Biochemist: Which surface of this bacterial DUF7660 domain-containing protein does the nanobody cover?

The target sequence is: MREPHELLKEVTDEESFLLFVKSLIADREPHEGKVADGADSTDGWASNSISGFLKGAVAWAEDSDFGNCQDPELKENSWKQFAVFLYCGKVYE

The starting nanobody is: QLQLVESGGGLVQAGGSMRLSCAASRNIENAIVGWHRQAPGKQRELVAKILPKRTYYADSVKGRFTISRDNTKNTVYLQMNSLKVEDTAVYYCAAFDPVDGDDYWGQGTQVTVSS

Structural biologist: It covers a mostly helical face and the target's C-terminal tip. CDR3 lies across a hydrophobic patch formed by target W60, V84, Y87, C88 and V91, CDR1 meets target Q70, and CDR2 reaches target D63, Y92 and E93. Numbering runs sequentially along each chain and follows no antibody scheme. All the structures and binding effects we discuss are computed, not measured.

Biochemist: What does N30Q do in CDR1?

Structural biologist: It is predicted to be neutral, so the starting design remains the current lead. Both amides rest against target Q70 and make a backbone hydrogen bond with it, which the longer side chain leaves intact.

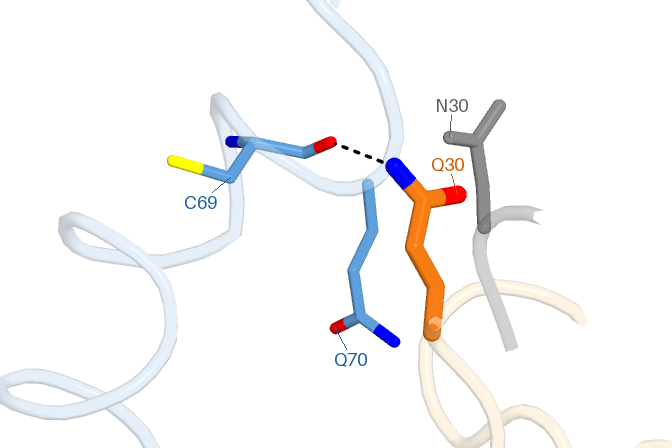
N30Q beside target C69 and Q70, with the old side chain in gray, the new one in orange and target residues in blue. Throughout, dashed lines are the polar contacts of just the one model drawn; the description keeps to bonds found in a majority of the models.

Biochemist: And P98I together with D103L, in CDR3?

Structural biologist: The modelled interaction stays about as strong, and neither swap is kept. P98 touches target W60, Q70, V84 and C88, whereas isoleucine retains only W60. L103 grazes target H5, where aspartate has no steady partner. The nanobody also shifts, losing N30's hydrogen bond but gaining contacts with target V91, Y92 and the D63 backbone, which may offset the losses.

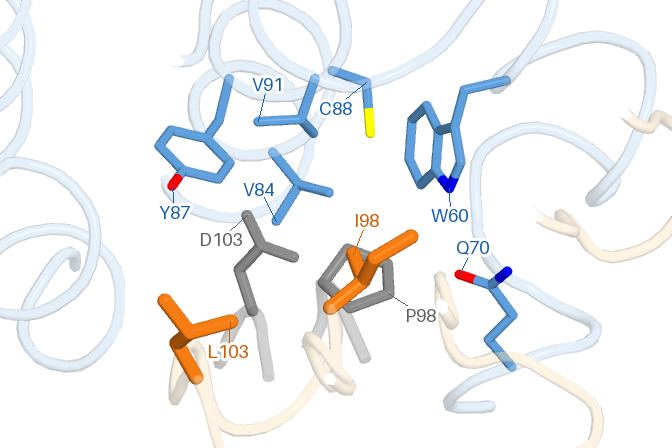
P98I and D103L with target W60, Q70, V84, Y87, C88 and V91.

Biochemist: How does I32G fare in CDR1?

Structural biologist: This variant is an equally good predicted binder, and the lead stands. Isoleucine leans on target Q70 and Y92, while glycine only skims Q70, so those side-chain contacts appear dispensable.

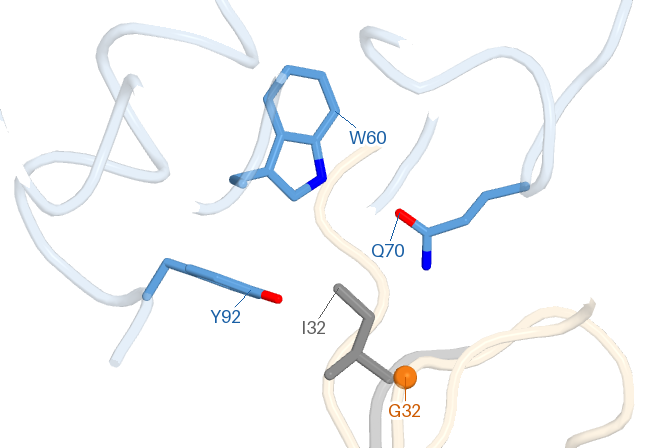
I32G near target W60, Q70 and Y92.

Biochemist: What about V99P in CDR3?

Structural biologist: That swap is predicted to boost binding, and the variant becomes the current lead. Proline keeps valine's contact with target D71 but gives up target L74 and a backbone hydrogen bond with target K80. Meanwhile, binder P52 settles against target C69. The contacts alone hardly explain the gain; perhaps the ring stiffens the loop in a suitable shape.

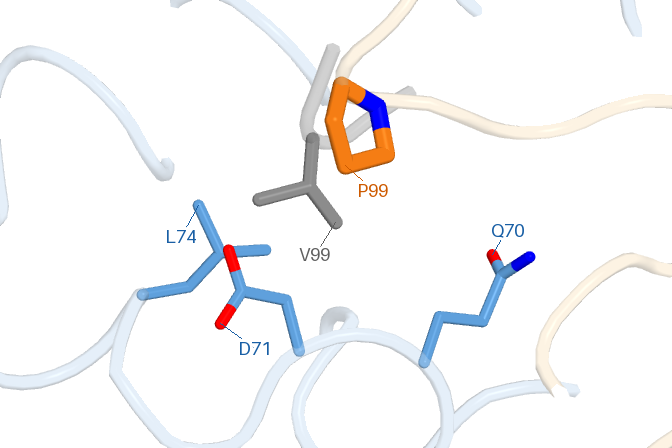
V99P alongside target Q70, D71 and L74.

Biochemist: Suppose R54S in CDR2 comes with D103T in CDR3?

Structural biologist: Predicted binding is much the same, so neither carries forward. Serine loses arginine's contact with target D63, and threonine, like aspartate, merely brushes target V91. The arginine seems replaceable in this setting.

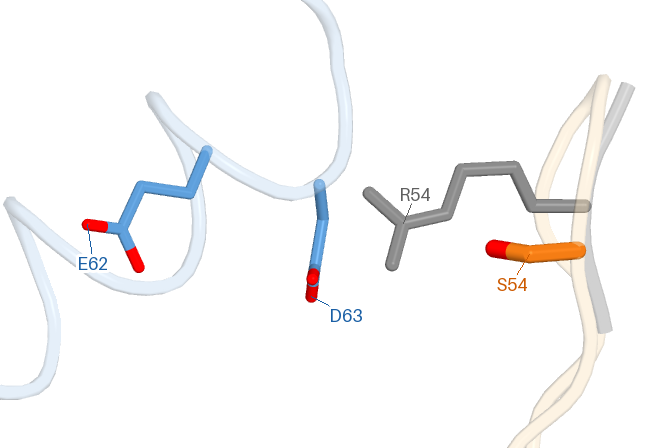
R54S next to target E62 and D63.

Biochemist: What happens with P98L in CDR3?

Structural biologist: The modelled interaction gets stronger, and L98 joins P99 in the lead. Leucine keeps proline's contacts with target Q70 and V84 and trades W60 for D71, while binder D103 closes onto target V91. Leucine's reach may suit this edge of the hydrophobic patch. The earlier isoleucine comes with D103L and without P99, so the two cannot be compared cleanly.

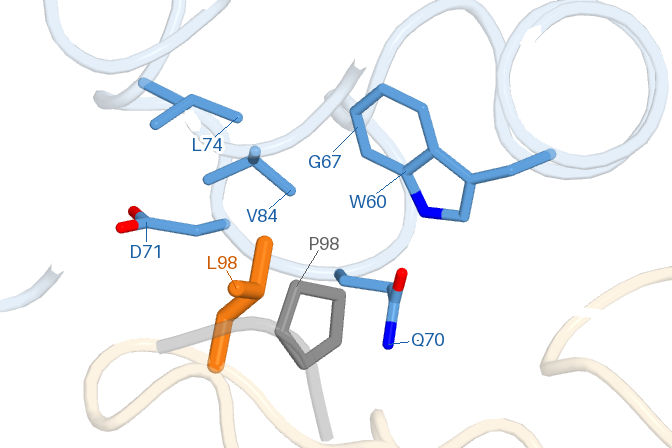
P98L among target W60, G67, Q70, D71, L74 and V84.

Biochemist: And its neighbour, D97S?

Structural biologist: A neutral swap, by prediction, and D97 stays. Either residue only glances off target Q70, so the charge seems to matter little. Binder W105 picks up a contact with target E93, without evident benefit.

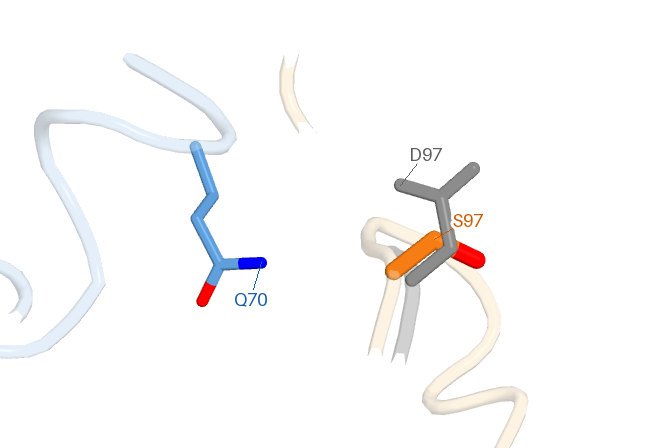
D97S beside target Q70.

Biochemist: Further along CDR3, what does G101Y do?

Structural biologist: It leaves the modelled interaction about level and is set aside. Glycine lies lightly against target H5, L8 and Y87, whereas tyrosine presses against target L8, K9, K80 and V84. However, binder L98 loses its hold on V84, so the bulky ring may simply exchange one contact for another.

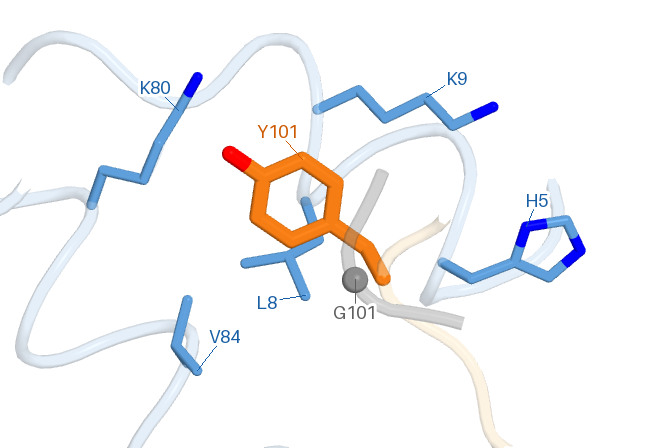
G101Y with target H5, L8, K9, K80 and V84.

Biochemist: How about L51D in CDR2?

Structural biologist: This variant is a poorer predicted binder, so the lead keeps leucine. L51 sits against target D63, and aspartate puts a negative charge next to that carboxylate. Repulsion is the likely cost, and a new contact between binder K53 and target C69 does not make up for it.

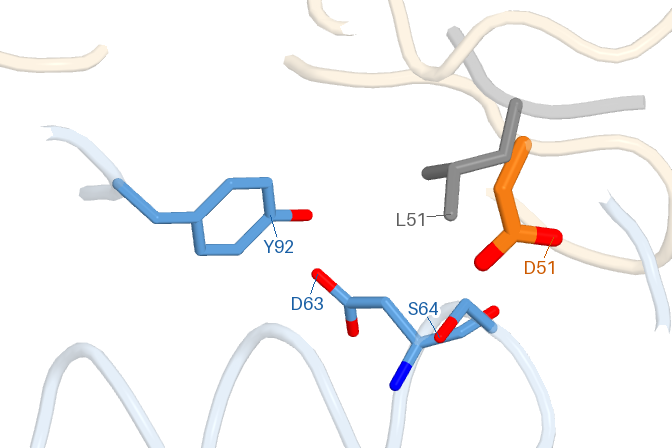
L51D near target D63, S64 and Y92.

Biochemist: What comes of D102Y in CDR3?

Structural biologist: It is predicted to be neutral and is not adopted. Aspartate touches target H5 and hydrogen-bonds to target Y87, while tyrosine keeps only the H5 contact. That hydrogen bond apparently contributes little, or the ring compensates for it.

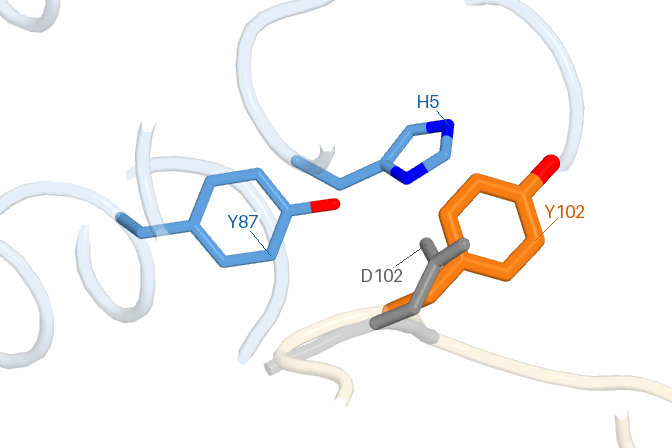
D102Y alongside target H5 and Y87.

Biochemist: Back in CDR1, what about A31Q?

Structural biologist: The swap is predicted to diminish binding, and alanine stays. Both residues have only marginal contact with target Q70, but binder N30 loses its backbone hydrogen bond with Q70, and binder D103 comes away from target V91. The larger side chain may disturb how the loops sit.

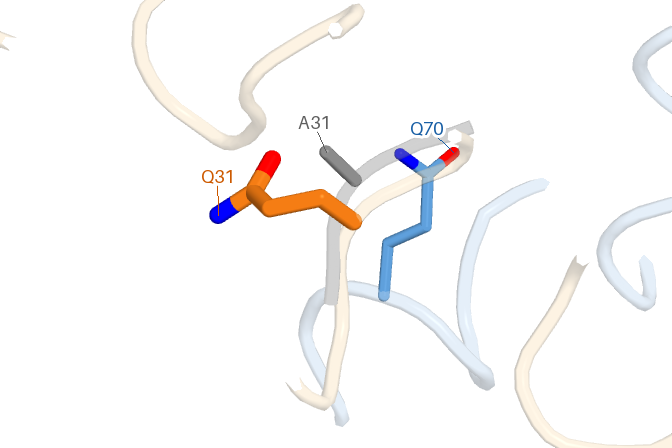
A31Q next to target Q70.

Biochemist: And K49L in CDR2 combined with F96M in CDR3?

Structural biologist: The pair is predicted to be strongly deleterious, so the lead is unchanged. In the lead, K49 forms a salt bridge with target D63, lies against target Y92, and hydrogen-bonds to Y92 and the target E93 backbone. F96 nestles among target W60, V84, Y87, C88 and V91, with a backbone hydrogen bond to Q70. The variant cannot be placed reliably on the target, so its contacts are unknown. Losing the charge, the aromatic ring or both could be responsible.

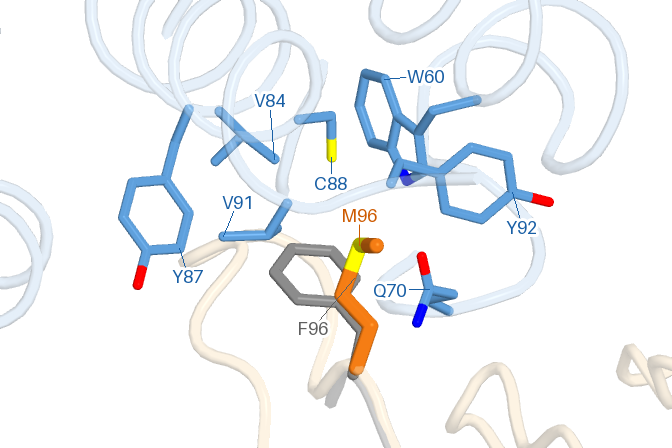
F96M, laid onto the earlier design's pose, with target W60, Q70, V84, Y87, C88, V91 and Y92.

Biochemist: What does D100T do in CDR3?

Structural biologist: Modelled binding hardly moves, and D100 remains. Aspartate rests against target K9, which threonine scarcely reaches. Despite the opposite charges, the original pairing seems to add little.

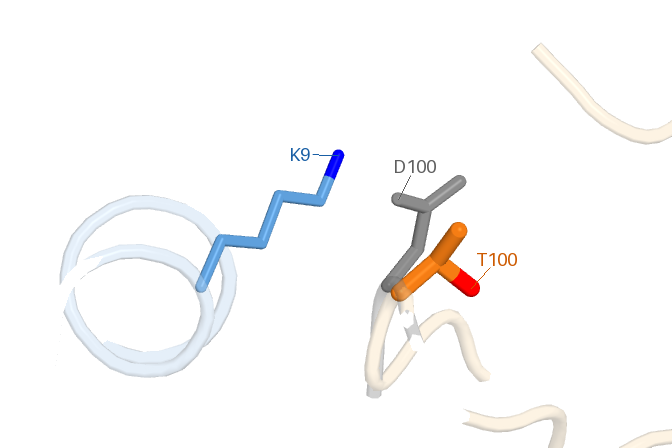
D100T beside target K9.

Biochemist: How does K49Q fare in CDR2?

Structural biologist: The modelled interaction gets far weaker, and the lead retains lysine. No dependable bound arrangement emerges for the variant, so I cannot describe glutamine's contacts. It can donate hydrogen bonds, but it is shorter and uncharged, and probably cannot tie target D63, Y92 and E93 together as lysine does. Changing K49 alone is thus enough for a large predicted loss, which leaves the effect of F96M unresolved.

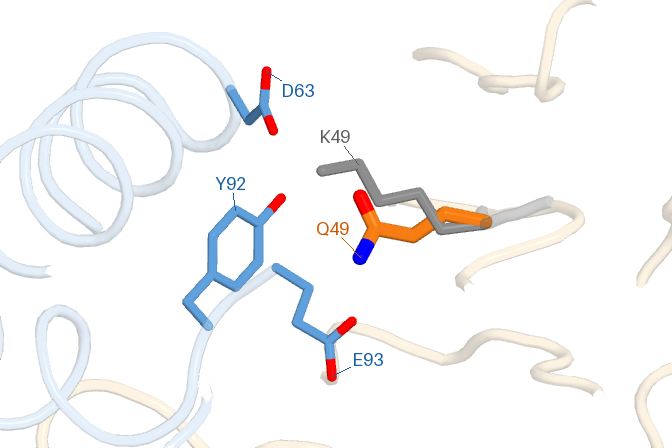
K49Q, laid onto the earlier design's pose, with target D63, Y92 and E93.

Biochemist: What about P52V in CDR2 with D102P in CDR3?

Structural biologist: Together they give a comparable predicted binder, and neither is kept. Valine loosens proline's contact with target C69, and P102 gives up aspartate's contacts with target H5 and Y87. Binder N30 lets go of target Q70 as binder D97 and P99 engage it, and binder F96 exchanges target V84 for Y92. These gains and losses may cancel.

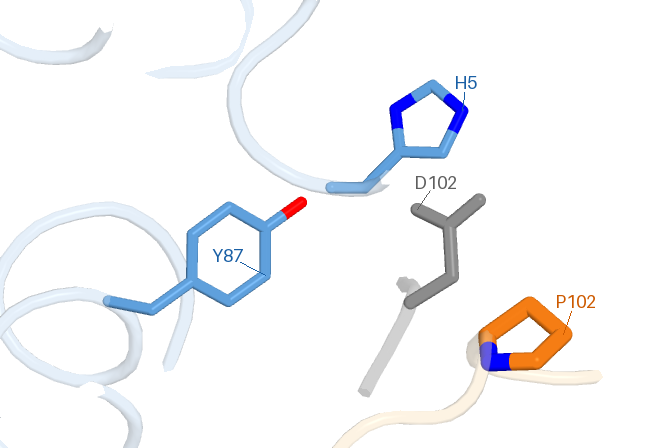
D102P near target H5 and Y87.

Biochemist: And I32L in CDR1 with G101T in CDR3?

Structural biologist: This combination is predicted to be beneficial, and both swaps enter the current lead. L32 keeps isoleucine's contact with target Y92 but loses Q70. Where glycine makes only faint contact, T101 hydrogen-bonds to the target backbone at H5 and K9 and fits against L8. Binder L46, L51 and P99 gain contacts with target E93, Q70 and D71, respectively, while N30 loses its hydrogen bond and F96 parts from target W60 and C88. Threonine's hydrogen bonds, which the earlier tyrosine lacks, are a plausible reason, but no variant separates the two swaps.

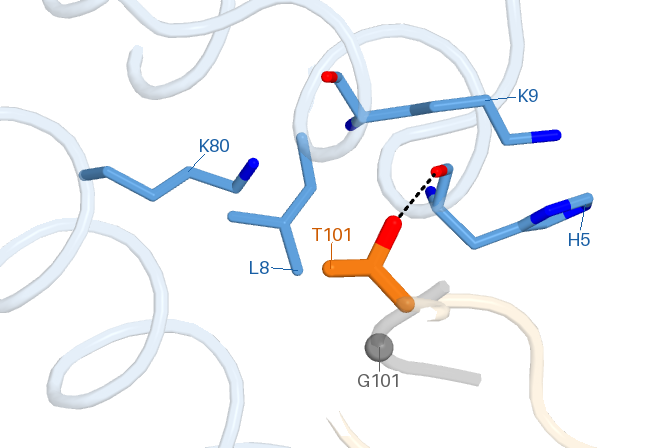
G101T among target H5, L8, K9 and K80.

Biochemist: What happens with R54K and Y56N in CDR2?

Structural biologist: They make a better predicted binder, which takes over as the lead. Lysine preserves arginine's contact and salt bridge with target D63, and neither tyrosine nor asparagine at binder position 56 steadily touches the target. The contacts do not explain the improvement, and neither swap can be credited alone.

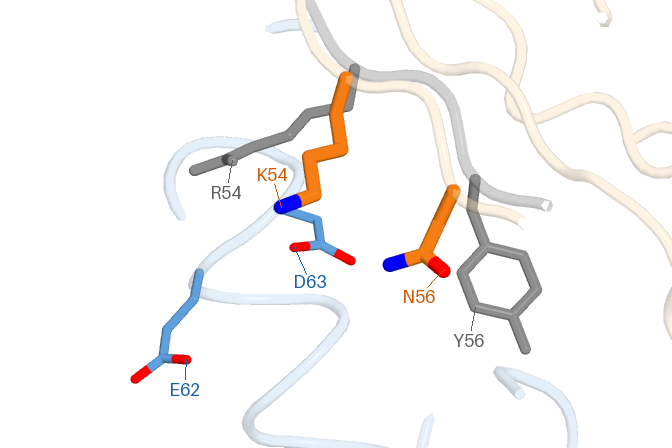
R54K and Y56N with target E62 and D63.

Biochemist: Which design comes out best overall?

Structural biologist: The one carrying I32L, R54K, Y56N, P98L, V99P and G101T. It is a far better predicted binder than the starting nanobody, and its interface is modelled with confidence.

Its sequence is: QLQLVESGGGLVQAGGSMRLSCAASRNIENALVGWHRQAPGKQRELVAKILPKKTNYADSVKGRFTISRDNTKNTVYLQMNSLKVEDTAVYYCAAFDLPDTDDYWGQGTQVTVSS

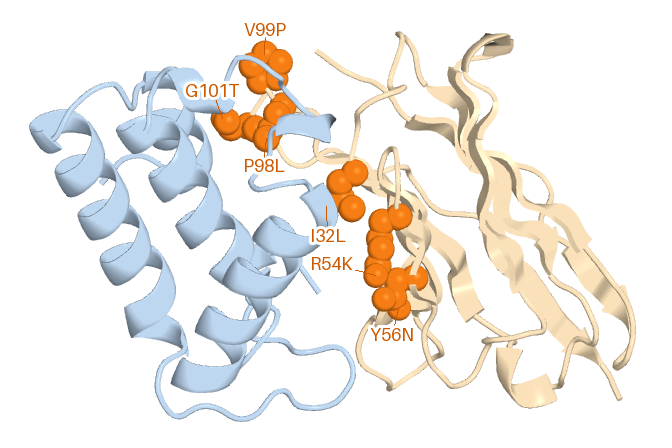
The whole final complex, with the target in pale blue, the binder in pale orange and the side chains that differ from the start as orange spheres.

Biochemist: So what does this target want from a binder?

Structural biologist: Most clearly, the predictions favor lysine at binder position 49, linking target D63, Y92 and E93. Around that same aspartate, they favor an uncharged leucine at binder position 51. Binder K54 supplies another salt bridge, although serine is tolerated there in one paired swap.

In CDR3, the favored design sets aromatic F96 against target V84 and Y87, though that ring's own contribution is never isolated. Leucine at 98 covers target Q70 and V84, and proline at 99 sits by target D71, each with a predicted benefit of its own. Small, polar T101 reaches the backbone of the target's first helix and is favored in company with L32, which contacts target Y92. Binder positions 30, 97, 100, 102 and 103 appear more forgiving.

The predictions argue against enlarging binder A31 to glutamine, against placing a negative charge at binder position 51 beside target D63, and above all against replacing K49 with a neutral side chain.